Client: How does a binder cover a patch of phenylalanine and leucine side chains while accommodating the polar and charged groups around it? That is the problem at this site on bacterial ribosomal RNA small subunit methyltransferase D.

The target sequence is: MRPSPGKVRETLFNWLQFETQGKTFLDLFSGSGALSFEALSRGAKQVTSVEKNTNAVHFLKQNKQLLKTDNLAIFKQDAFAFLNKKPKIPFDLILLDPPFNKNYLANALKLISKNDFIAIGGKIYIESEFEITMKFLKTHYLTKTNLSKQKKSGAVHYCLVETFI

The starting minibinder is: NEKEKEMEKALEEAVKEFKEEIKKSGSLSSKEKAKLLIRFFFKKYDELREKFGPIASKYFEPLHSLLKPVIQ

In silico complex, binder last:
């Protein structure tokens, strides 16, 4: 049985069941916010959603208003433009679900580590069309990582990466 | 065309299921309704995308538009 995108999302938040409450999230390619709103519903302290598409941002704002929440920050911006600036406060969790077959992951990982987007002990979630390996992480992430969880569902690979600095 | 008619029928079915979920939520506060129904919306939209591929994006807005009147 092939899992739906909702099944992948359920698995992620089961992996994070002790690490979502009170934590800050960056949803870097948020789309209409499926991951962002799941994190908020599970007790994330703050979620920052980055999305370039006008219609997707419109729906992020509508859902934010329906929830009457101050815990979602929405940036209508290119993800790499966002990553080229240092954050005011680094994130506990970074969610990377970019469009497939665009080779965006390598540059995103480099900029996240170069510009200090992850908090000490923070984690990076990755969805990809290929298997993420330690070789890939060592090539594109500037500091030490560990690949702590990974699964494949159909053509979708997804994993959780631990960072140390 | 036939694919669009199949999608319209699936949308009507999703709308029915959405309205049933709203009935089950009757005693919830507006904030708890919003949490529940936004998660349910993404679940139903994911099912449409899985079944019909990218063309299902045409029905994101019609399905989403059900949220505001119900939560208020």

Consultant: The binder meets the site with its second and third helices. All the structures and binding effects here come from computation, not measurement.

Client: Binder Ile38, in helix 2, rests against target Phe37, Asn63 and Leu67. What does Ile38Phe do?

Consultant: Predicted affinity falls. The variant has no reliable placement on the target, so I can only infer that the ring is too bulky.

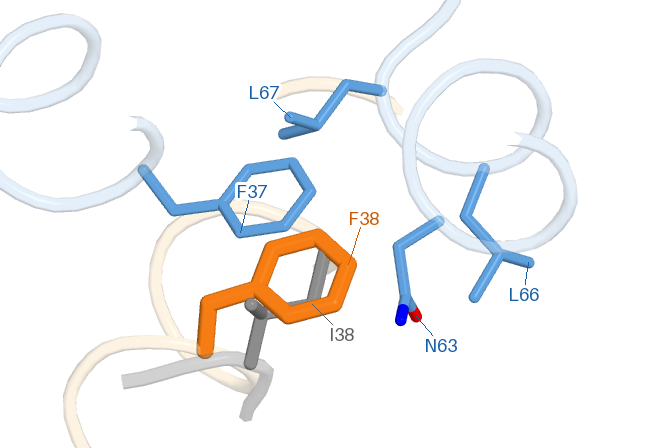
Ile38Phe, with the old side chain in gray, the new one in orange, and target Phe37, Asn63, Leu66 and Leu67 in blue. In every panel, a dashed line is a polar contact in that particular model; the text follows the consensus of the predictions, so the two can differ.

Client: Further along that helix, Glu50 touches target Ser4. What about Glu50Val?

Consultant: The ranking hardly moves, so the parent sequence, our best design so far, stays. Valine only grazes target Pro5, and the Ser4 contact seems to matter little.

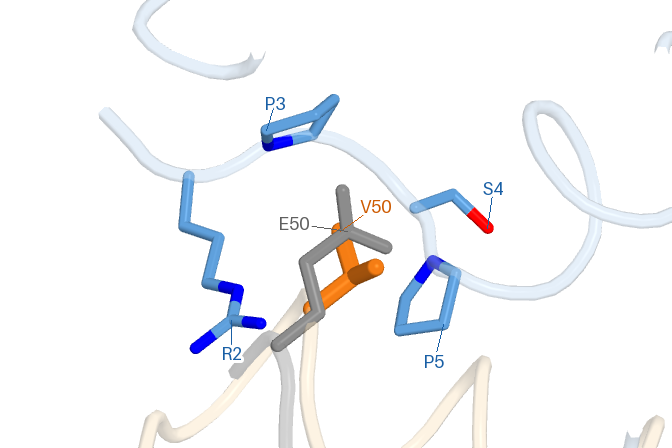
Glu50Val beside target Arg2, Pro3, Ser4 and Pro5.

Client: And Arg49Ile, where the binder's arginine just brushes target Pro5?

Consultant: Predicted binding is about the same, and arginine stays. Isoleucine makes no lasting contact. Elsewhere, binder Arg39 settles against target Glu38, while binder Lys68 leaves target Leu66.

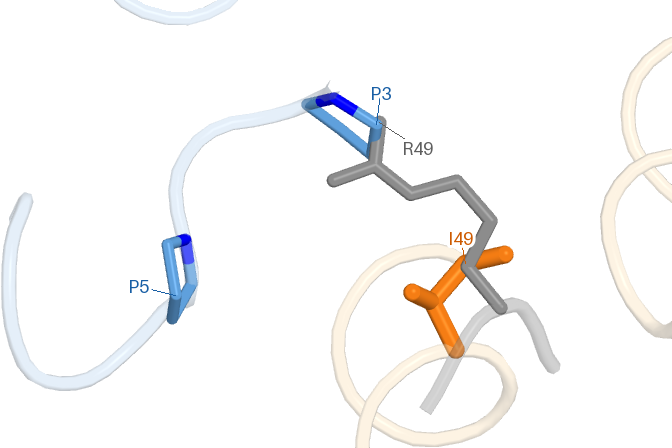
Arg49Ile near target Pro3 and Pro5.

Client: How does Ile38Tyr fare in the isoleucine's place against target Phe37, Asn63 and Leu67?

Consultant: It ranks lower, with no dependable bound structure. As with phenylalanine, an aromatic ring probably fits this space poorly.

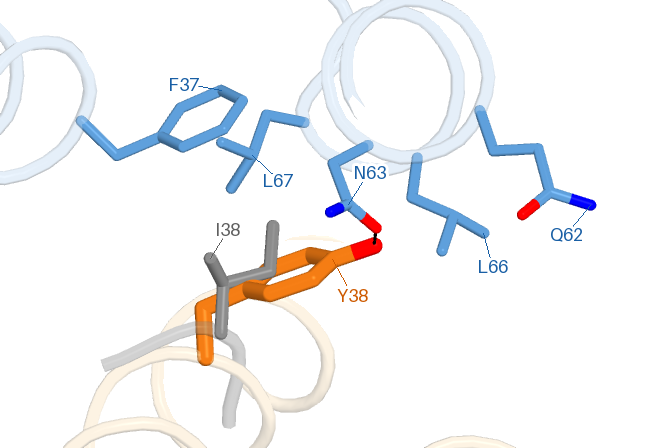
Ile38Tyr with target Phe37, Gln62, Asn63, Leu66 and Leu67.

Client: In helix 3, the binder's own Leu67 lies against target Leu66. What follows from Leu67Asn?

Consultant: The predicted effect is negative. Asparagine only skims target Asn63 and Leu66, and binder Lys68 loses its contact with that leucine. A polar amide is probably poor cover for this oily surface.

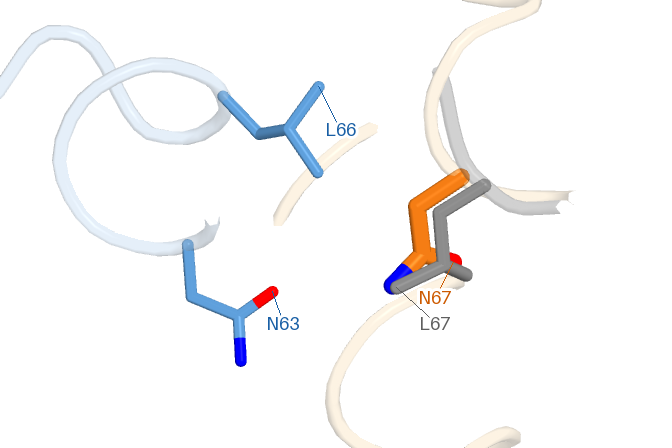
Binder Leu67Asn facing target Asn63 and Leu66.

Client: Glu61, in the same helix, leans on target Phe59. Does Glu61Ser matter?

Consultant: Predicted affinity is essentially unchanged, so glutamate stays. Serine scarcely reaches the ring, and binder Glu50 and Lys68 lose their contacts, apparently at little cost.

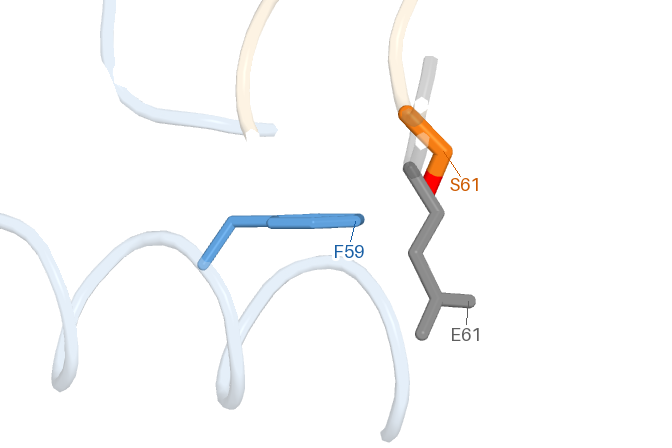
Glu61Ser next to target Phe59.

Client: Binder Arg39, in helix 2, forms a salt bridge with target Glu38, touches target Ser41 and sits near target Arg42. What does Arg39Lys do?

Consultant: Predicted affinity rises sharply, and this becomes the parent sequence. Lysine holds no steady target contact. Binder Phe41 now meets target Phe59, while binder Glu50, Glu61 and His64 release target Ser4, Phe59 and Gln62, respectively. Relief from repulsion by target Arg42, or the shifted packing, may outweigh the lost salt bridge.

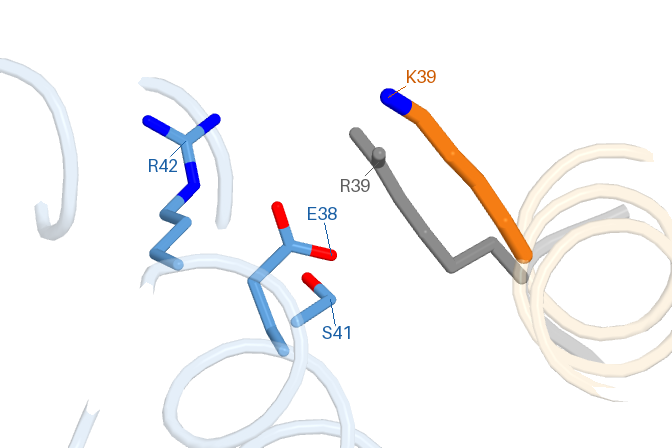
Arg39Lys with target Glu38, Ser41 and Arg42.

Client: What if Ile38Arg comes with Glu50Val? The isoleucine sits against target Phe37, Asn63 and Leu67, and the glutamate now has no regular partner.

Consultant: That variant ranks far lower and cannot be placed with confidence. Glu50Val alone is neutral in the starting sequence, so suspicion falls on putting a long, charged arginine into a largely nonpolar spot.

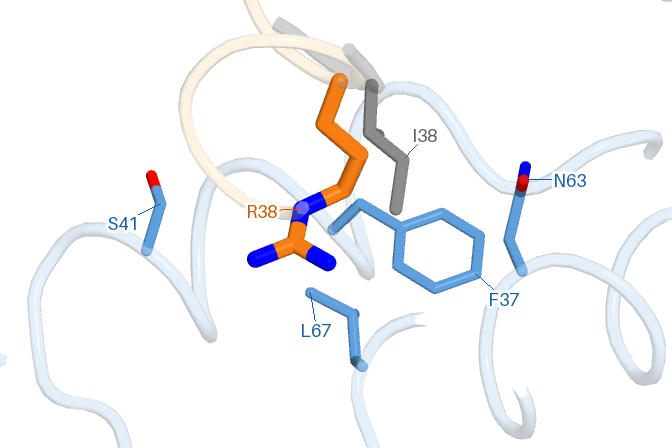
Ile38Arg, laid onto the earlier design's pose, with target Phe37, Ser41, Asn63 and Leu67.

Client: Binder Arg49 now lightly touches target Arg2 and Pro3. How about Arg49Tyr?

Consultant: Predicted binding is much weaker. Tyrosine lies against target Met1, Arg2 and Pro3, and helix 3 gains some contacts, but binder Phe41 and Lys68 lose target Phe59 and Leu66, respectively. Since the starting sequence tolerates isoleucine here, the ring may be shifting the binder unfavorably, with the lost charge mattering less.

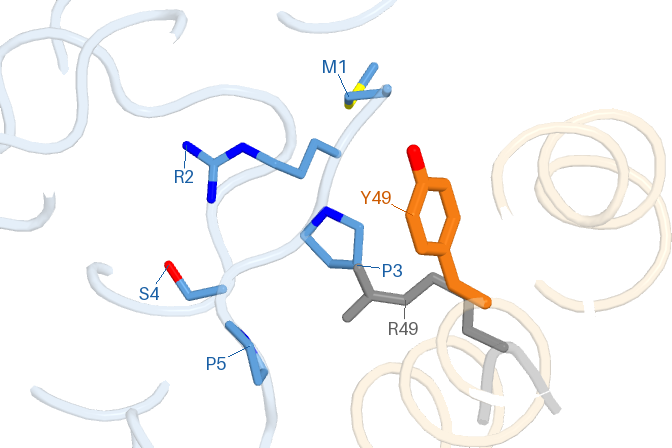
Arg49Tyr alongside target Met1, Arg2, Pro3, Ser4 and Pro5.

Client: Binder Leu37, in helix 2, makes glancing contact with target Leu66. What happens with Leu37Gln?

Consultant: It is expected to reduce affinity greatly. Glutamine keeps the same faint touch, so the contacts don't explain it. Perhaps leucine supports the binder's own fold.

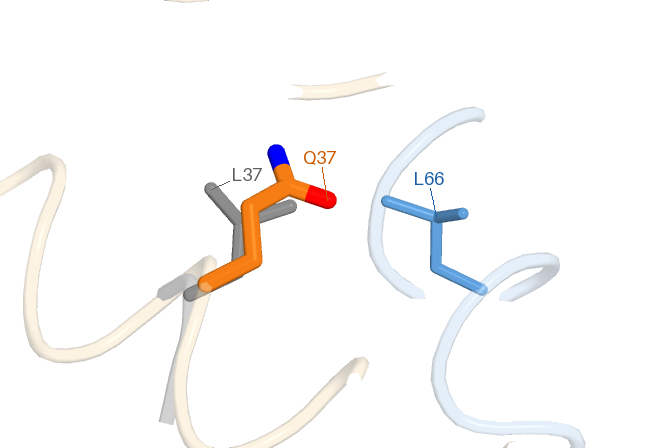
Leu37Gln near target Leu66.

Client: Take Glu50Asp with Phe60Asp. Binder Glu50 has no stable contact, while Phe60, in helix 3, rests on target Ser32 and Phe59.

Consultant: The pair ranks lower. Binder Asp50 remains unengaged, and Asp60 hardly reaches target Phe59. Trading nonpolar packing for a short carboxylate is the likelier cause, though neither change is isolated.

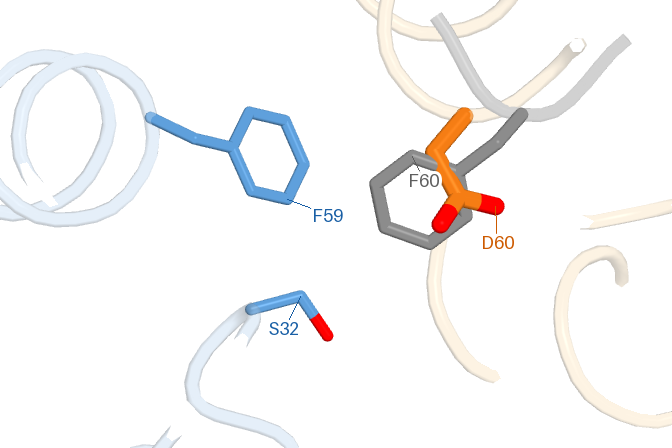
Phe60Asp with target Ser32 and Phe59.

Client: What about Tyr45Phe in helix 2 with Glu61Tyr in helix 3? Neither old residue has a steady hold on the target in the parent sequence.

Consultant: Together they are expected to enhance affinity, and both carry forward. Binder Phe45 still lacks a lasting contact, but Tyr61 lies against target Asn55 and Phe59. Binder Ser30 also gains a hydrogen bond to target Lys68, while binder Phe42 leaves target Gly33. The new aromatic packing is a plausible reason, but Phe45 could contribute from within the binder.

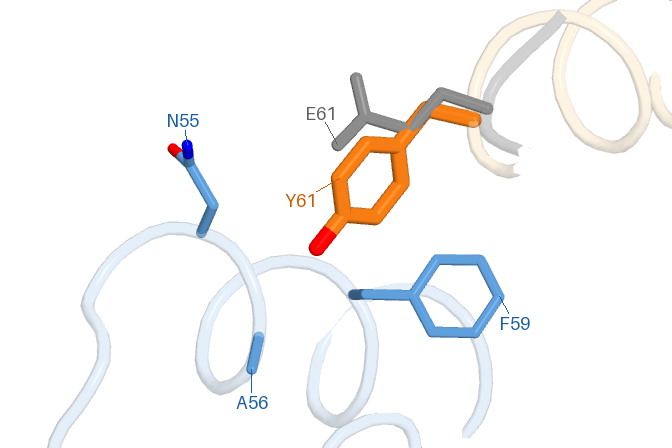
Glu61Tyr with target Asn55, Ala56 and Phe59.

Client: Binder Phe60 still touches target Ser32 and Phe59. How does Phe60Met compare?

Consultant: It ranks about level, so phenylalanine stays. Methionine keeps only the Ser32 contact, and binder Phe42 regains target Gly33. A sizeable nonpolar side chain seems sufficient, even without a ring.

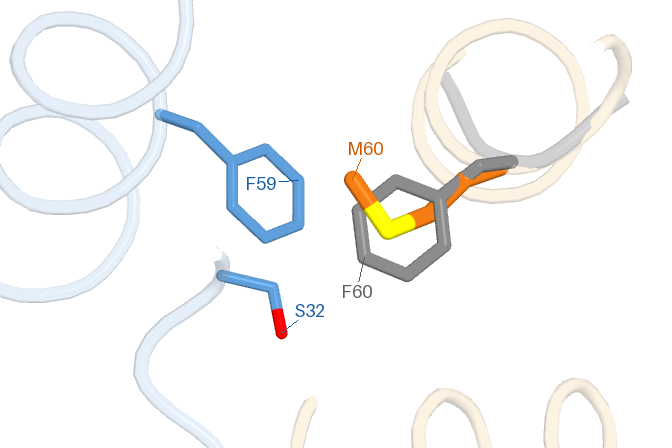
Phe60Met beside target Ser32 and Phe59.

Client: And Phe60Tyr, adding a hydroxyl to the ring that touches those same two residues?

Consultant: Predicted binding is weaker. Tyrosine contacts target Ser32 and hydrogen-bonds to it but loses target Phe59, and binder Phe42 again reaches target Gly33. Methionine gives up Phe59 without penalty, so the hydroxyl is suspect: it may cost more to remove from water than its bond repays.

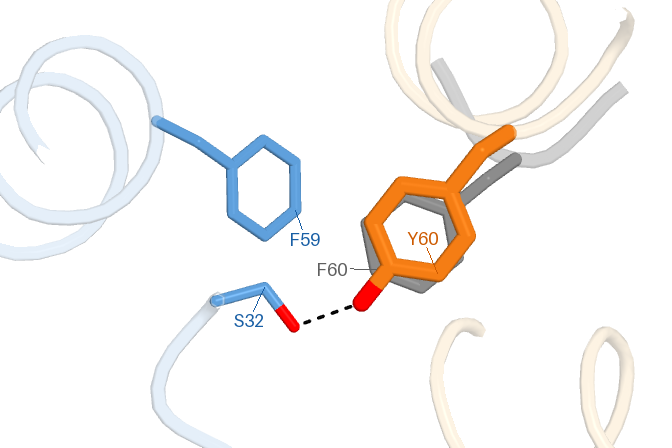
Phe60Tyr beside target Ser32 and Phe59.

Client: Binder Glu2 and Glu4, in helix 1, make no persistent target contact. What do Glu2Lys and Glu4Asp do together?

Consultant: The predicted effect is neutral, and neither is kept. The new residues don't engage the target either, which probably explains why even a charge reversal passes unnoticed.

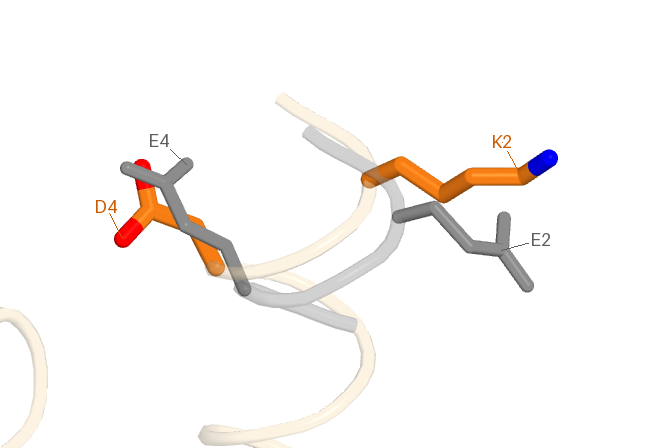
Glu2Lys and Glu4Asp, with no target residue close enough to draw.

Client: Binder Ala34 nestles against target Leu66 and Leu67, and binder Arg49 now rests on target Pro5. What of Ala34Gly with Arg49Phe?

Consultant: Predicted affinity falls steeply. Glycine barely reaches the two leucines, and phenylalanine only brushes target Arg2. Among other shifts, binder Ser30 loses its hydrogen bond and Tyr61 leaves target Asn55. Glycine removes a packing methyl and may loosen helix 2, while the ring recalls Arg49Tyr, so either change could be responsible.

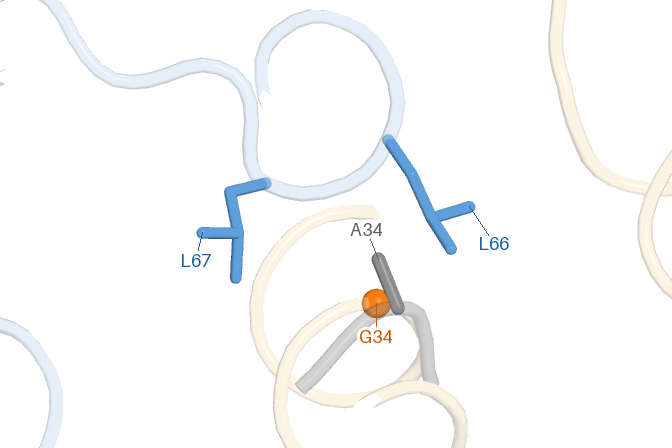
Ala34Gly opposite target Leu66 and Leu67.

Client: Suppose Leu37Pro comes with Phe41Asn. The leucine grazes target Leu66, and the phenylalanine meets target Phe59.

Consultant: The predicted effect is strongly negative, and no trustworthy bound arrangement emerges. Proline could disrupt helix 2 and asparagine removes an aromatic surface, but their shares can't be separated.

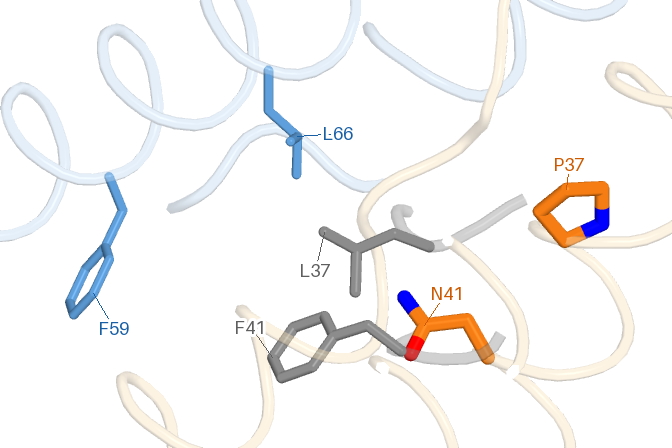
Phe41Asn and Leu37Pro with target Phe59 and Leu66.

Client: What does Ile38Ser do, putting a small side chain where isoleucine meets target Phe37, Asn63 and Leu67?

Consultant: It ranks much lower. Serine hydrogen-bonds to target Asn63 but gives up the isoleucine's packing. Binder His64 loses its own bond to that asparagine, and binder Phe42 picks up target Phe59. Considering the rings and arginine too, this position seems to need both moderate size and nonpolar character.

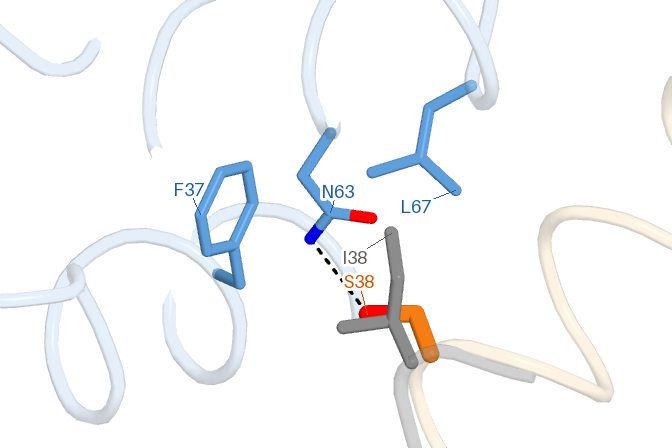
Ile38Ser with target Phe37, Asn63 and Leu67.

Client: One helical turn along, binder Phe42 covers target Ser32, Ala34 and Phe37. How does Phe42Asn fare?

Consultant: Predicted binding is far weaker. Asparagine makes only marginal contact with target Arg9 and Ala34, probably leaving the surface under the ring poorly filled.

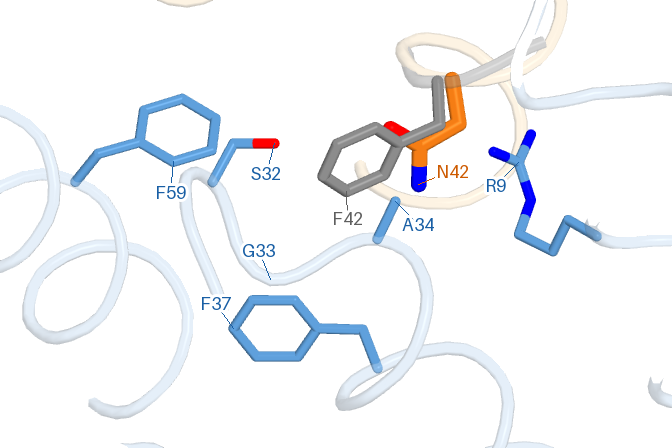
Phe42Asn with target Arg9, Ser32, Gly33, Ala34, Phe37 and Phe59.

Client: Which design comes out best overall?

Consultant: The one carrying Arg39Lys, Tyr45Phe and Glu61Tyr. It ranks far higher than the start, and its interface is predicted with confidence.

Its sequence is: NEKEKEMEKALEEAVKEFKEEIKKSGSLSSKEKAKLLIKFFFKKFDELREKFGPIASKYFYPLHSLLKPVIQ

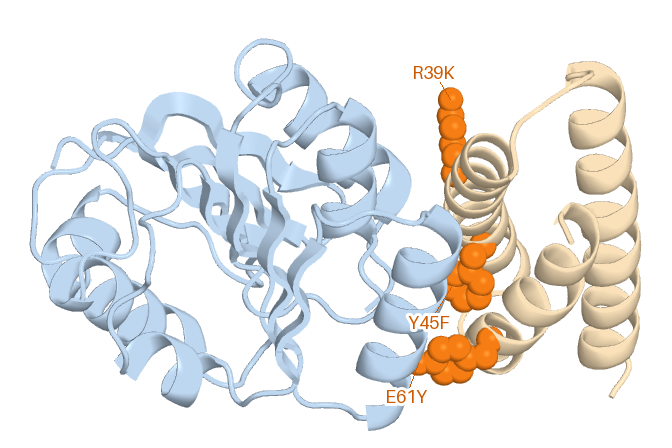
The whole final complex, with the target in pale blue, the binder in pale orange, and side chains that differ from the start as orange spheres.

Client: So what does this target want from a binder?

Consultant: The predictions favor a closely fitted nonpolar center on helix 2: Ile38 against target Phe37, Asn63 and Leu67, and Phe42 over target Ser32, Ala34 and Phe37. Binder Ala34 adds a small side chain against the target's paired leucines. Around target Phe59 sit binder Phe41, Phe60, Tyr61 and His64, with methionine an acceptable substitute at 60. Leucine is favored over a polar amide at binder positions 37 and 67.

The modelled polar links join binder Asp46 to target Arg9, His64 to target Asn63, and Ser30 to target Lys68, though no variant changes those binder residues. At binder position 39, near target Arg42, lysine is strongly preferred to arginine.

On the binder, the predictions argue against rings, charge or a small polar group at 38, asparagine at 42, tyrosine and probably aspartate at 60, and tyrosine and perhaps other rings at 49. Glycine and proline in helix 2 are also suspect. Neither variant that gains a hydrogen bond by putting a hydroxyl in place of nonpolar packing ranks as high as its parent sequence.